Designing an antibody Fv against a Listeria Nudix hydrolase domain

The binder covers a surface of this Listeria Nudix hydrolase domain-containing protein made of strands, their adjoining loops and short stretches of helix, where charged side chains lie among hydrophobic ones. All structures and binding changes described here come from a computational model, not from experiment.

Target sequence: MYTYQDSLGNTVSISFDIQQEADDVLVIAQFHDAWLFTTHKSRGIEFPGGKGEPGETNAETARRETMEETGAKLDKLHVIAQYEVKTVERIFSKRVYLAKVASFVNQVDYMETLGPKLIAGDLAGIVQQESFSFFYAR

Starting Fv: VH: EVQLQESGPGLVKPSQSLSLTCTVTGYSITRGDELNWLRQLPGNKLEWMGYIINKKAKLYNPSLKRRISITRDTSKNQFFLQLNSVTTEDTATYYCAREDVEKFYESDYWGQGTSVTVSS VL: DIQMTQTTSSLSASLGDRVTISCRASQDIDGFLNWYQQKPDGTVKLLIYYADRLRSGVPSRFSGSGSGTDYSLTISNLDQDDIATYFCQQSANEVETFGGGTKLEIK

Binder residues carry H: for the heavy chain or L: for the light chain, numbered sequentially along each. Residues without a prefix, such as H78 or L98, belong to the target. Each variant is made from, and compared with, the working design, meaning the best so far.

Q: Would L:N93R, in CDR-L3, change how the binder is predicted to bind?

A: Yes, it is predicted to bind far more weakly. L:N93 only grazes T57 and A59, and with arginine the model cannot settle on a reliable complex. A long, charged side chain may not fit here, though the sparse original contacts do not explain so large a loss. The asparagine stays.

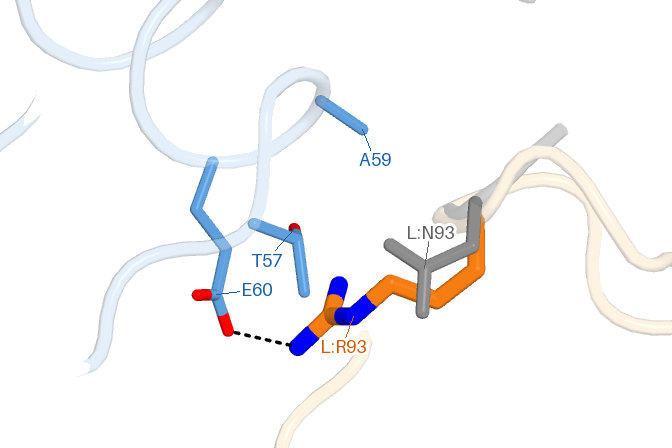
L:N93R near target T57, A59 and E60, with the old side chain gray, the new one orange and target residues blue. Throughout, dashed lines are the polar contacts of just the one model drawn; only those that persist from model to model count as bonds in the text.

Q: Is the L:Y50N variant, altered in CDR-L2, expected to bind more tightly than the working design?

A: Yes, more tightly. The tyrosine lies against K73 and hydrogen-bonds to it, whereas the smaller asparagine hydrogen-bonds to D75. Elsewhere, H:K58 gains a backbone hydrogen bond with I18. An amide is a good partner for a carboxylate, but the benefit could also come from that distant adjustment. L:Y50N enters the working design.

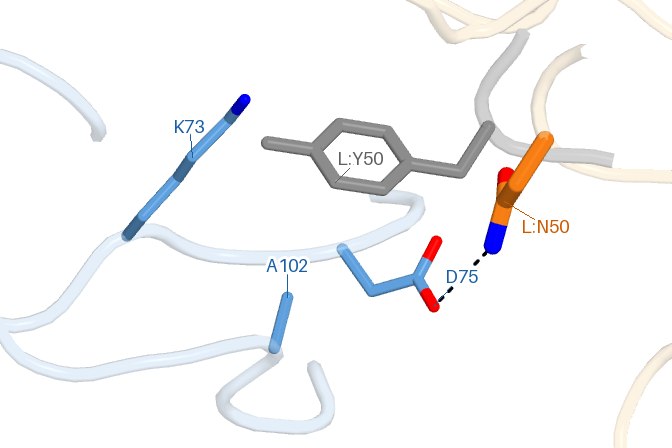
L:Y50N with target K73, D75 and A102.

Q: Does H:Y51W + H:F104V strengthen the modelled hold on the target?

A: No, predicted binding gets much weaker. H:Y51 in CDR-H2 hydrogen-bonds to the backbone of V79, and H:F104 in CDR-H3 rests against H78, A99 and K100. The variant yields no trustworthy binding arrangement. Tryptophan lacks the hydroxyl and valine covers less surface than phenylalanine, so either could be responsible. Neither is kept.

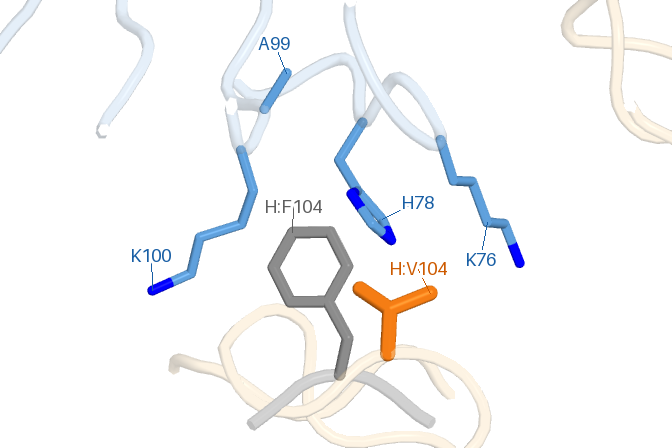
H:F104V with target K76, H78, A99 and K100.

Q: Is predicted binding gained or reduced with H:K56Y, in CDR-H2?

A: Neither; it is about unchanged. Tyrosine leans on F16 just as lysine does, while neighboring H:A57 loses touch with that ring. An aromatic face and the hydrocarbon stem of lysine seem to serve about equally here. The working design keeps lysine.

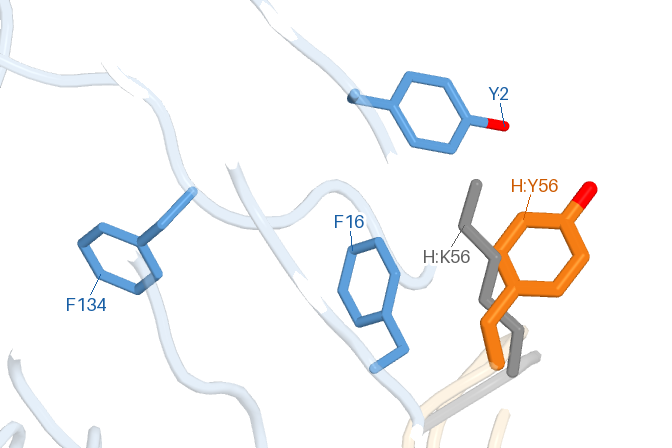
H:K56Y with target Y2, F16 and F134.

Q: Would H:E34Q + L:F32V, in CDR-H1 and CDR-L1, make any difference to computed binding?

A: Yes, the variant is predicted to bind more strongly. Glutamine gives up the salt bridge from H:E34 to K76, but retains the hydrogen bond to H78 and settles against it. Valine replaces a ring spread over R63, K73, L74 and D75, and only brushes R63, L74 and K76. The backbone of L:D30 gains a hydrogen bond to K73, while H:K58 loses its bond with I18.

K76 already pairs with H:E99 and L:E96, so another acid may be surplus, and the smaller valine may let CDR-L1 sit better. Neither substitution can be credited alone, and both are carried forward.

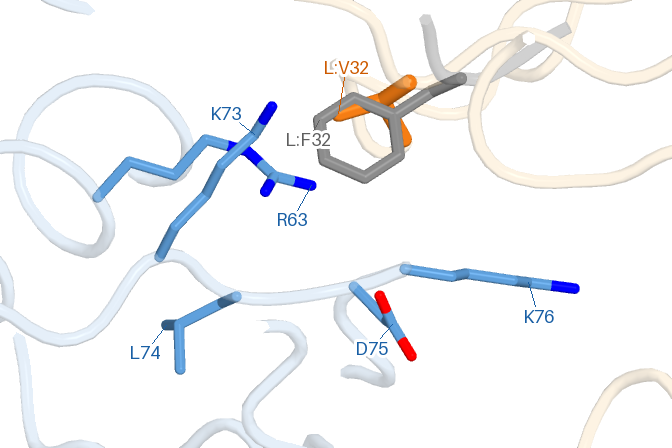
L:F32V with target R63, K73, L74, D75 and K76.

Q: Does the H:F104I variant bind more tightly in the model?

A: No, about as tightly. Isoleucine keeps the contact with K100, leaves H78 and A99, and meets K76. H:V101 moves against H78 as H:Q34 eases away, and hydrogen bonds form from H:K58 to I18 and L:Q27 to E60. With these adjustments, an aromatic ring appears dispensable. This also casts suspicion on H:Y51W in the earlier pair, although valine is smaller than isoleucine. H:F104 remains.

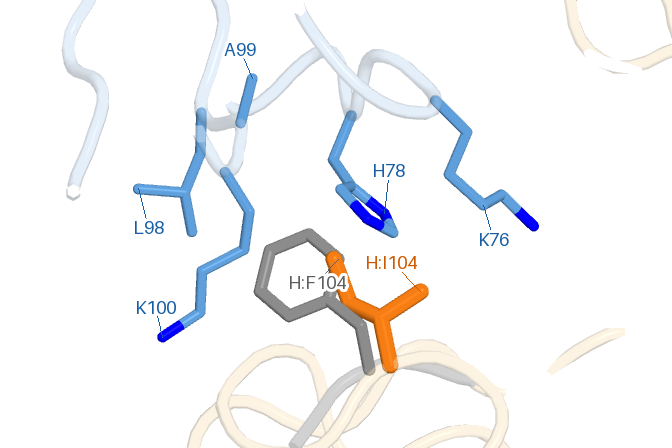
H:F104I with target K76, H78, L98, A99 and K100.

Q: Does H:K58T, in CDR-H2, strengthen predicted binding?

A: No, it stays roughly where it was. Threonine preserves the backbone-to-backbone hydrogen bond with F16, adds one with I18, and offers its hydroxyl to the F16 backbone. Meanwhile H:I53 parts from H78 and H:A57 from I80. The new bonds may simply offset the lost packing, and the substitution is not adopted.

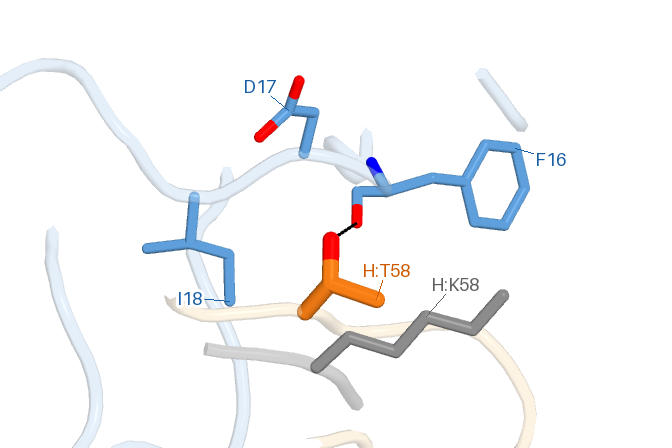
H:K58T with target F16, D17 and I18.

Q: Is computed binding gained or reduced with H:K56M + L:E94Q?

A: Reduced. Methionine contacts I14 instead of F16. In CDR-L3, glutamine still hydrogen-bonds to Y97 and lies against it, but loses V79 and turns the salt bridge with R95 into a hydrogen bond. H:Q34 and H:I53 also loosen around H78, though H:K58 regains I18 and L:V32 meets K76. Losing the charge opposite R95 is a plausible cause, but leaving F16 could matter too. Both substitutions are dropped.

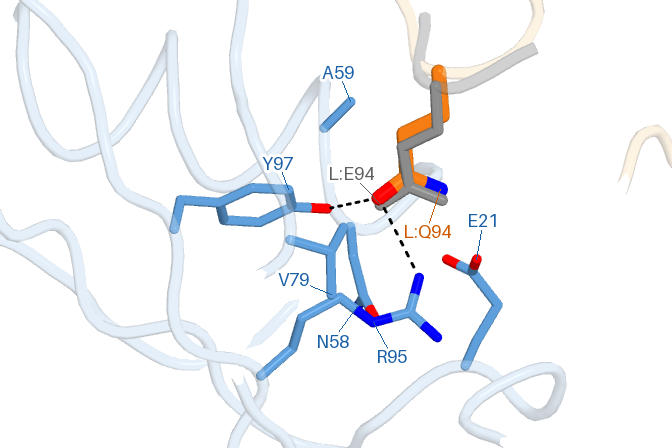
L:E94Q with target V79, R95, Y97 and nearby E21.

Q: Would H:Y51P leave the binder with a different predicted affinity?

A: Yes, a weaker one. Proline cannot replace the tyrosine's hydrogen bond to the V79 backbone and makes no lasting contact with the target. H:I53 also loses H78, and L:D30 trades its backbone bond to K73 for simple contact. Together with the tryptophan variant, this suggests that tyrosine's reach and hydroxyl matter, though proline may also distort the binder's backbone. H:Y51 stays.

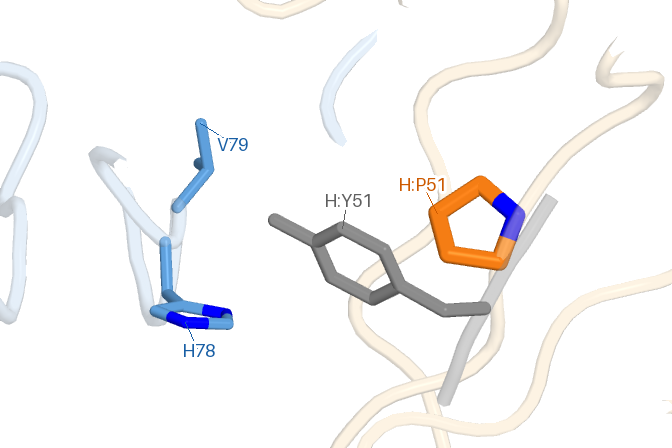
H:Y51P with target H78 and V79.

Q: Is the H:Q34E + L:E94Y variant modelled to bind more tightly?

A: No, far less tightly. In the working design, H:Q34 engages H78, while L:E94 pairs with R95 and touches V79 and Y97. The variant cannot be placed on the target with confidence. Since earlier designs accommodate H:E34, the bulky, uncharged tyrosine is the likelier cause, but this pair does not isolate it. Neither is retained.

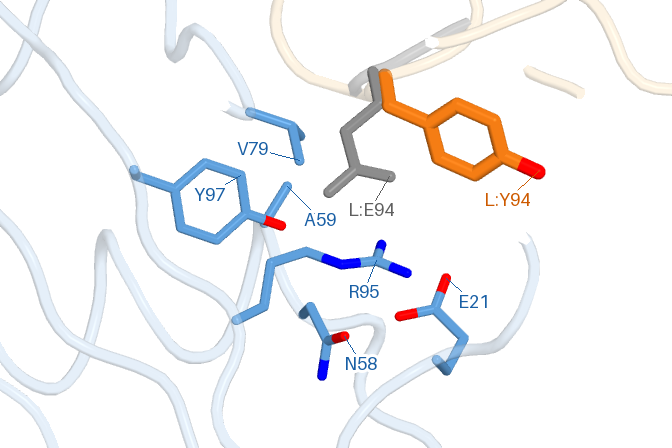
L:E94Y with target V79, R95, Y97 and nearby E21.

Q: Does H:A57L, in CDR-H2, firm up the predicted hold on the target?

A: No, it stays about the same. Alanine touches I80, whereas leucine reaches I18, V79 and A81. H:N54 gains a hydrogen bond to the I80 backbone and L:D30 settles against K73, but H:I53 loses H78 and I80. The larger side chain seems to gain hydrophobic contact at its neighbor's expense. Alanine is kept.

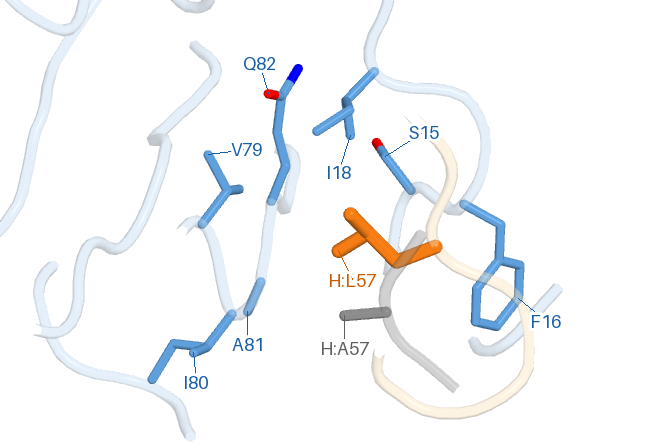
H:A57L with target I18, V79, I80 and A81.

Q: Is modelled binding gained or reduced with H:K56R + L:N50Y?

A: Gained. Arginine keeps the contact with F16 and adds a hydrogen bond to the F134 backbone, which suits its long reach and hydrogen-donating tip. The restored tyrosine gives up asparagine's hydrogen bond and rests on D75 and A102, rather than on K73 as it first did. H:V101, H:F104 and L:R53 gain contact with H78, D75 and A102, respectively, while H:Q34, H:F104 and L:D30 loosen at H78, A99 and K73.

Tyrosine may fit differently now that L:F32 has become valine, or arginine may supply the whole gain. Both substitutions join the working design.

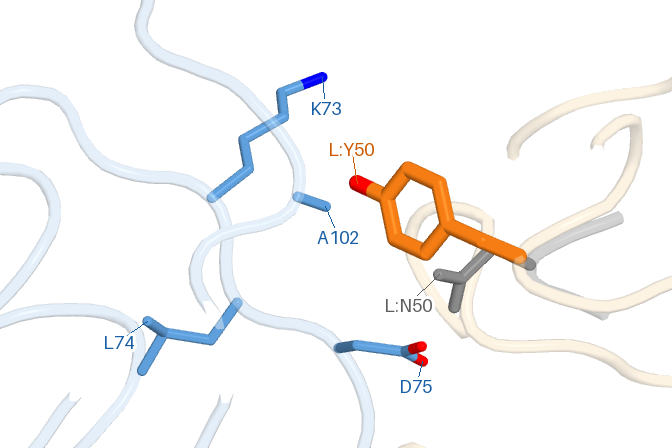
L:N50Y with target K73, L74, D75 and A102.

Q: Would H:E99K + L:R53M alter the expected binding?

A: Yes, it is expected to be far weaker. In CDR-H3, the salt bridge with K76 gives way to positive charges facing each other. In CDR-L2, methionine loses arginine's hydrogen bond to the A102 backbone and scarcely reaches that residue. H:F104 also shifts from D75 to A99. Repulsion is the most natural explanation, although the lost hydrogen bond may contribute. Both are discarded.

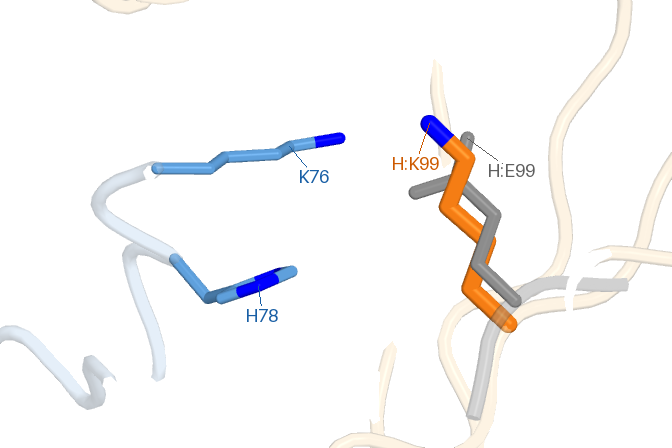
H:E99K with target K76 and H78.

Q: Is the L:S91T + L:E94D variant, altered in CDR-L3, predicted to bind more tightly?

A: No, about as tightly. Threonine stays against K76 but loses the backbone hydrogen bond to R63. Aspartate preserves the R95 salt bridge and the Y97 contacts, while leaving V79 and coming near the like-charged E21. L:Q27 gains a hydrogen bond to E60. Set beside the glutamine and tyrosine variants, this suggests that charge matters more than length at L:94, though each comes with another substitution. The working design is unchanged.

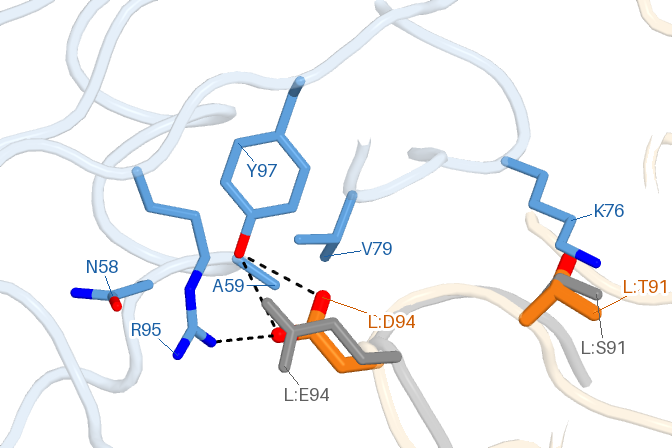
L:E94D and L:S91T with target K76, V79, R95 and Y97.

Q: Does H:I53L + L:A92V strengthen computed binding?

A: No, it remains roughly level. In CDR-H2, leucine keeps I80 but loses H78. In CDR-L3, valine retains the backbone hydrogen bond to R63 and adds side-chain contact with it, while H:F104 slips off D75. These modest changes may be individually harmless or may cancel. Neither is adopted.

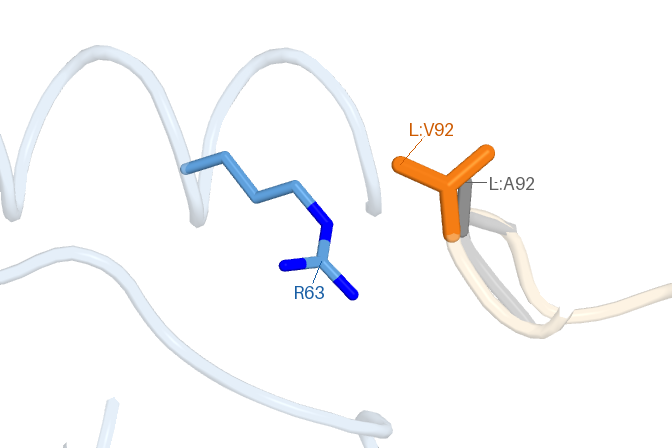
L:A92V with target R63.

The best design overall carries H:E34Q + H:K56R + L:F32V, with L:50 back at its original tyrosine. It is predicted to bind far better than the starting Fv, and its interface is modelled with confidence.

Final Fv: VH: EVQLQESGPGLVKPSQSLSLTCTVTGYSITRGDQLNWLRQLPGNKLEWMGYIINKRAKLYNPSLKRRISITRDTSKNQFFLQLNSVTTEDTATYYCAREDVEKFYESDYWGQGTSVTVSS VL: DIQMTQTTSSLSASLGDRVTISCRASQDIDGVLNWYQQKPDGTVKLLIYYADRLRSGVPSRFSGSGSGTDYSLTISNLDQDDIATYFCQQSANEVETFGGGTKLEIK

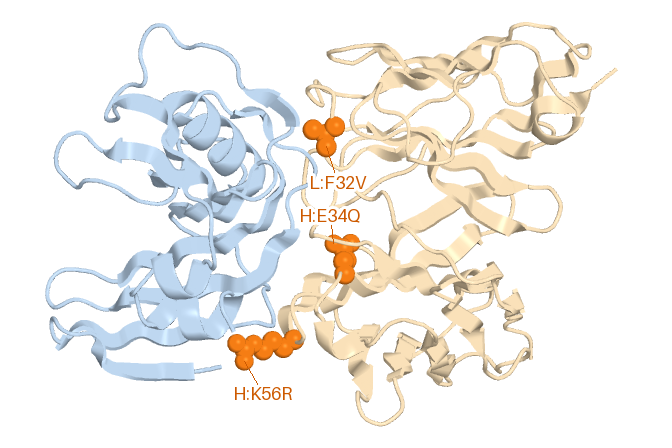
The whole final complex, with the target pale blue, the binder pale orange and side chains that differ from the start as orange spheres.

Against this target, the predictions favor acids facing its basic residues: H:E99 and L:E96 at K76, glutamate or aspartate at L:94 for R95, and L:D30 at K73, although L:E96 and L:D30 are never varied. They favor tyrosine at H:51 to reach the V79 backbone, and hydrophobic side chains at H:53, H:57 and H:104 along the strands, where modest changes in shape are tolerated. Backbone hydrogen bonds from H:58 to F16 and L:92 to R63 survive the side-chain swaps tried.

With less certainty, because they arrive in pairs, the predictions favor glutamine at H:34 beside H78, a small side chain at L:32, and arginine at H:56 spanning F16 and the F134 backbone. The choice at L:50 may depend on its neighbors. They argue against arginine at L:93 and replacing H:Y51, and probably against a positive charge facing K76 or removing the acid opposite R95.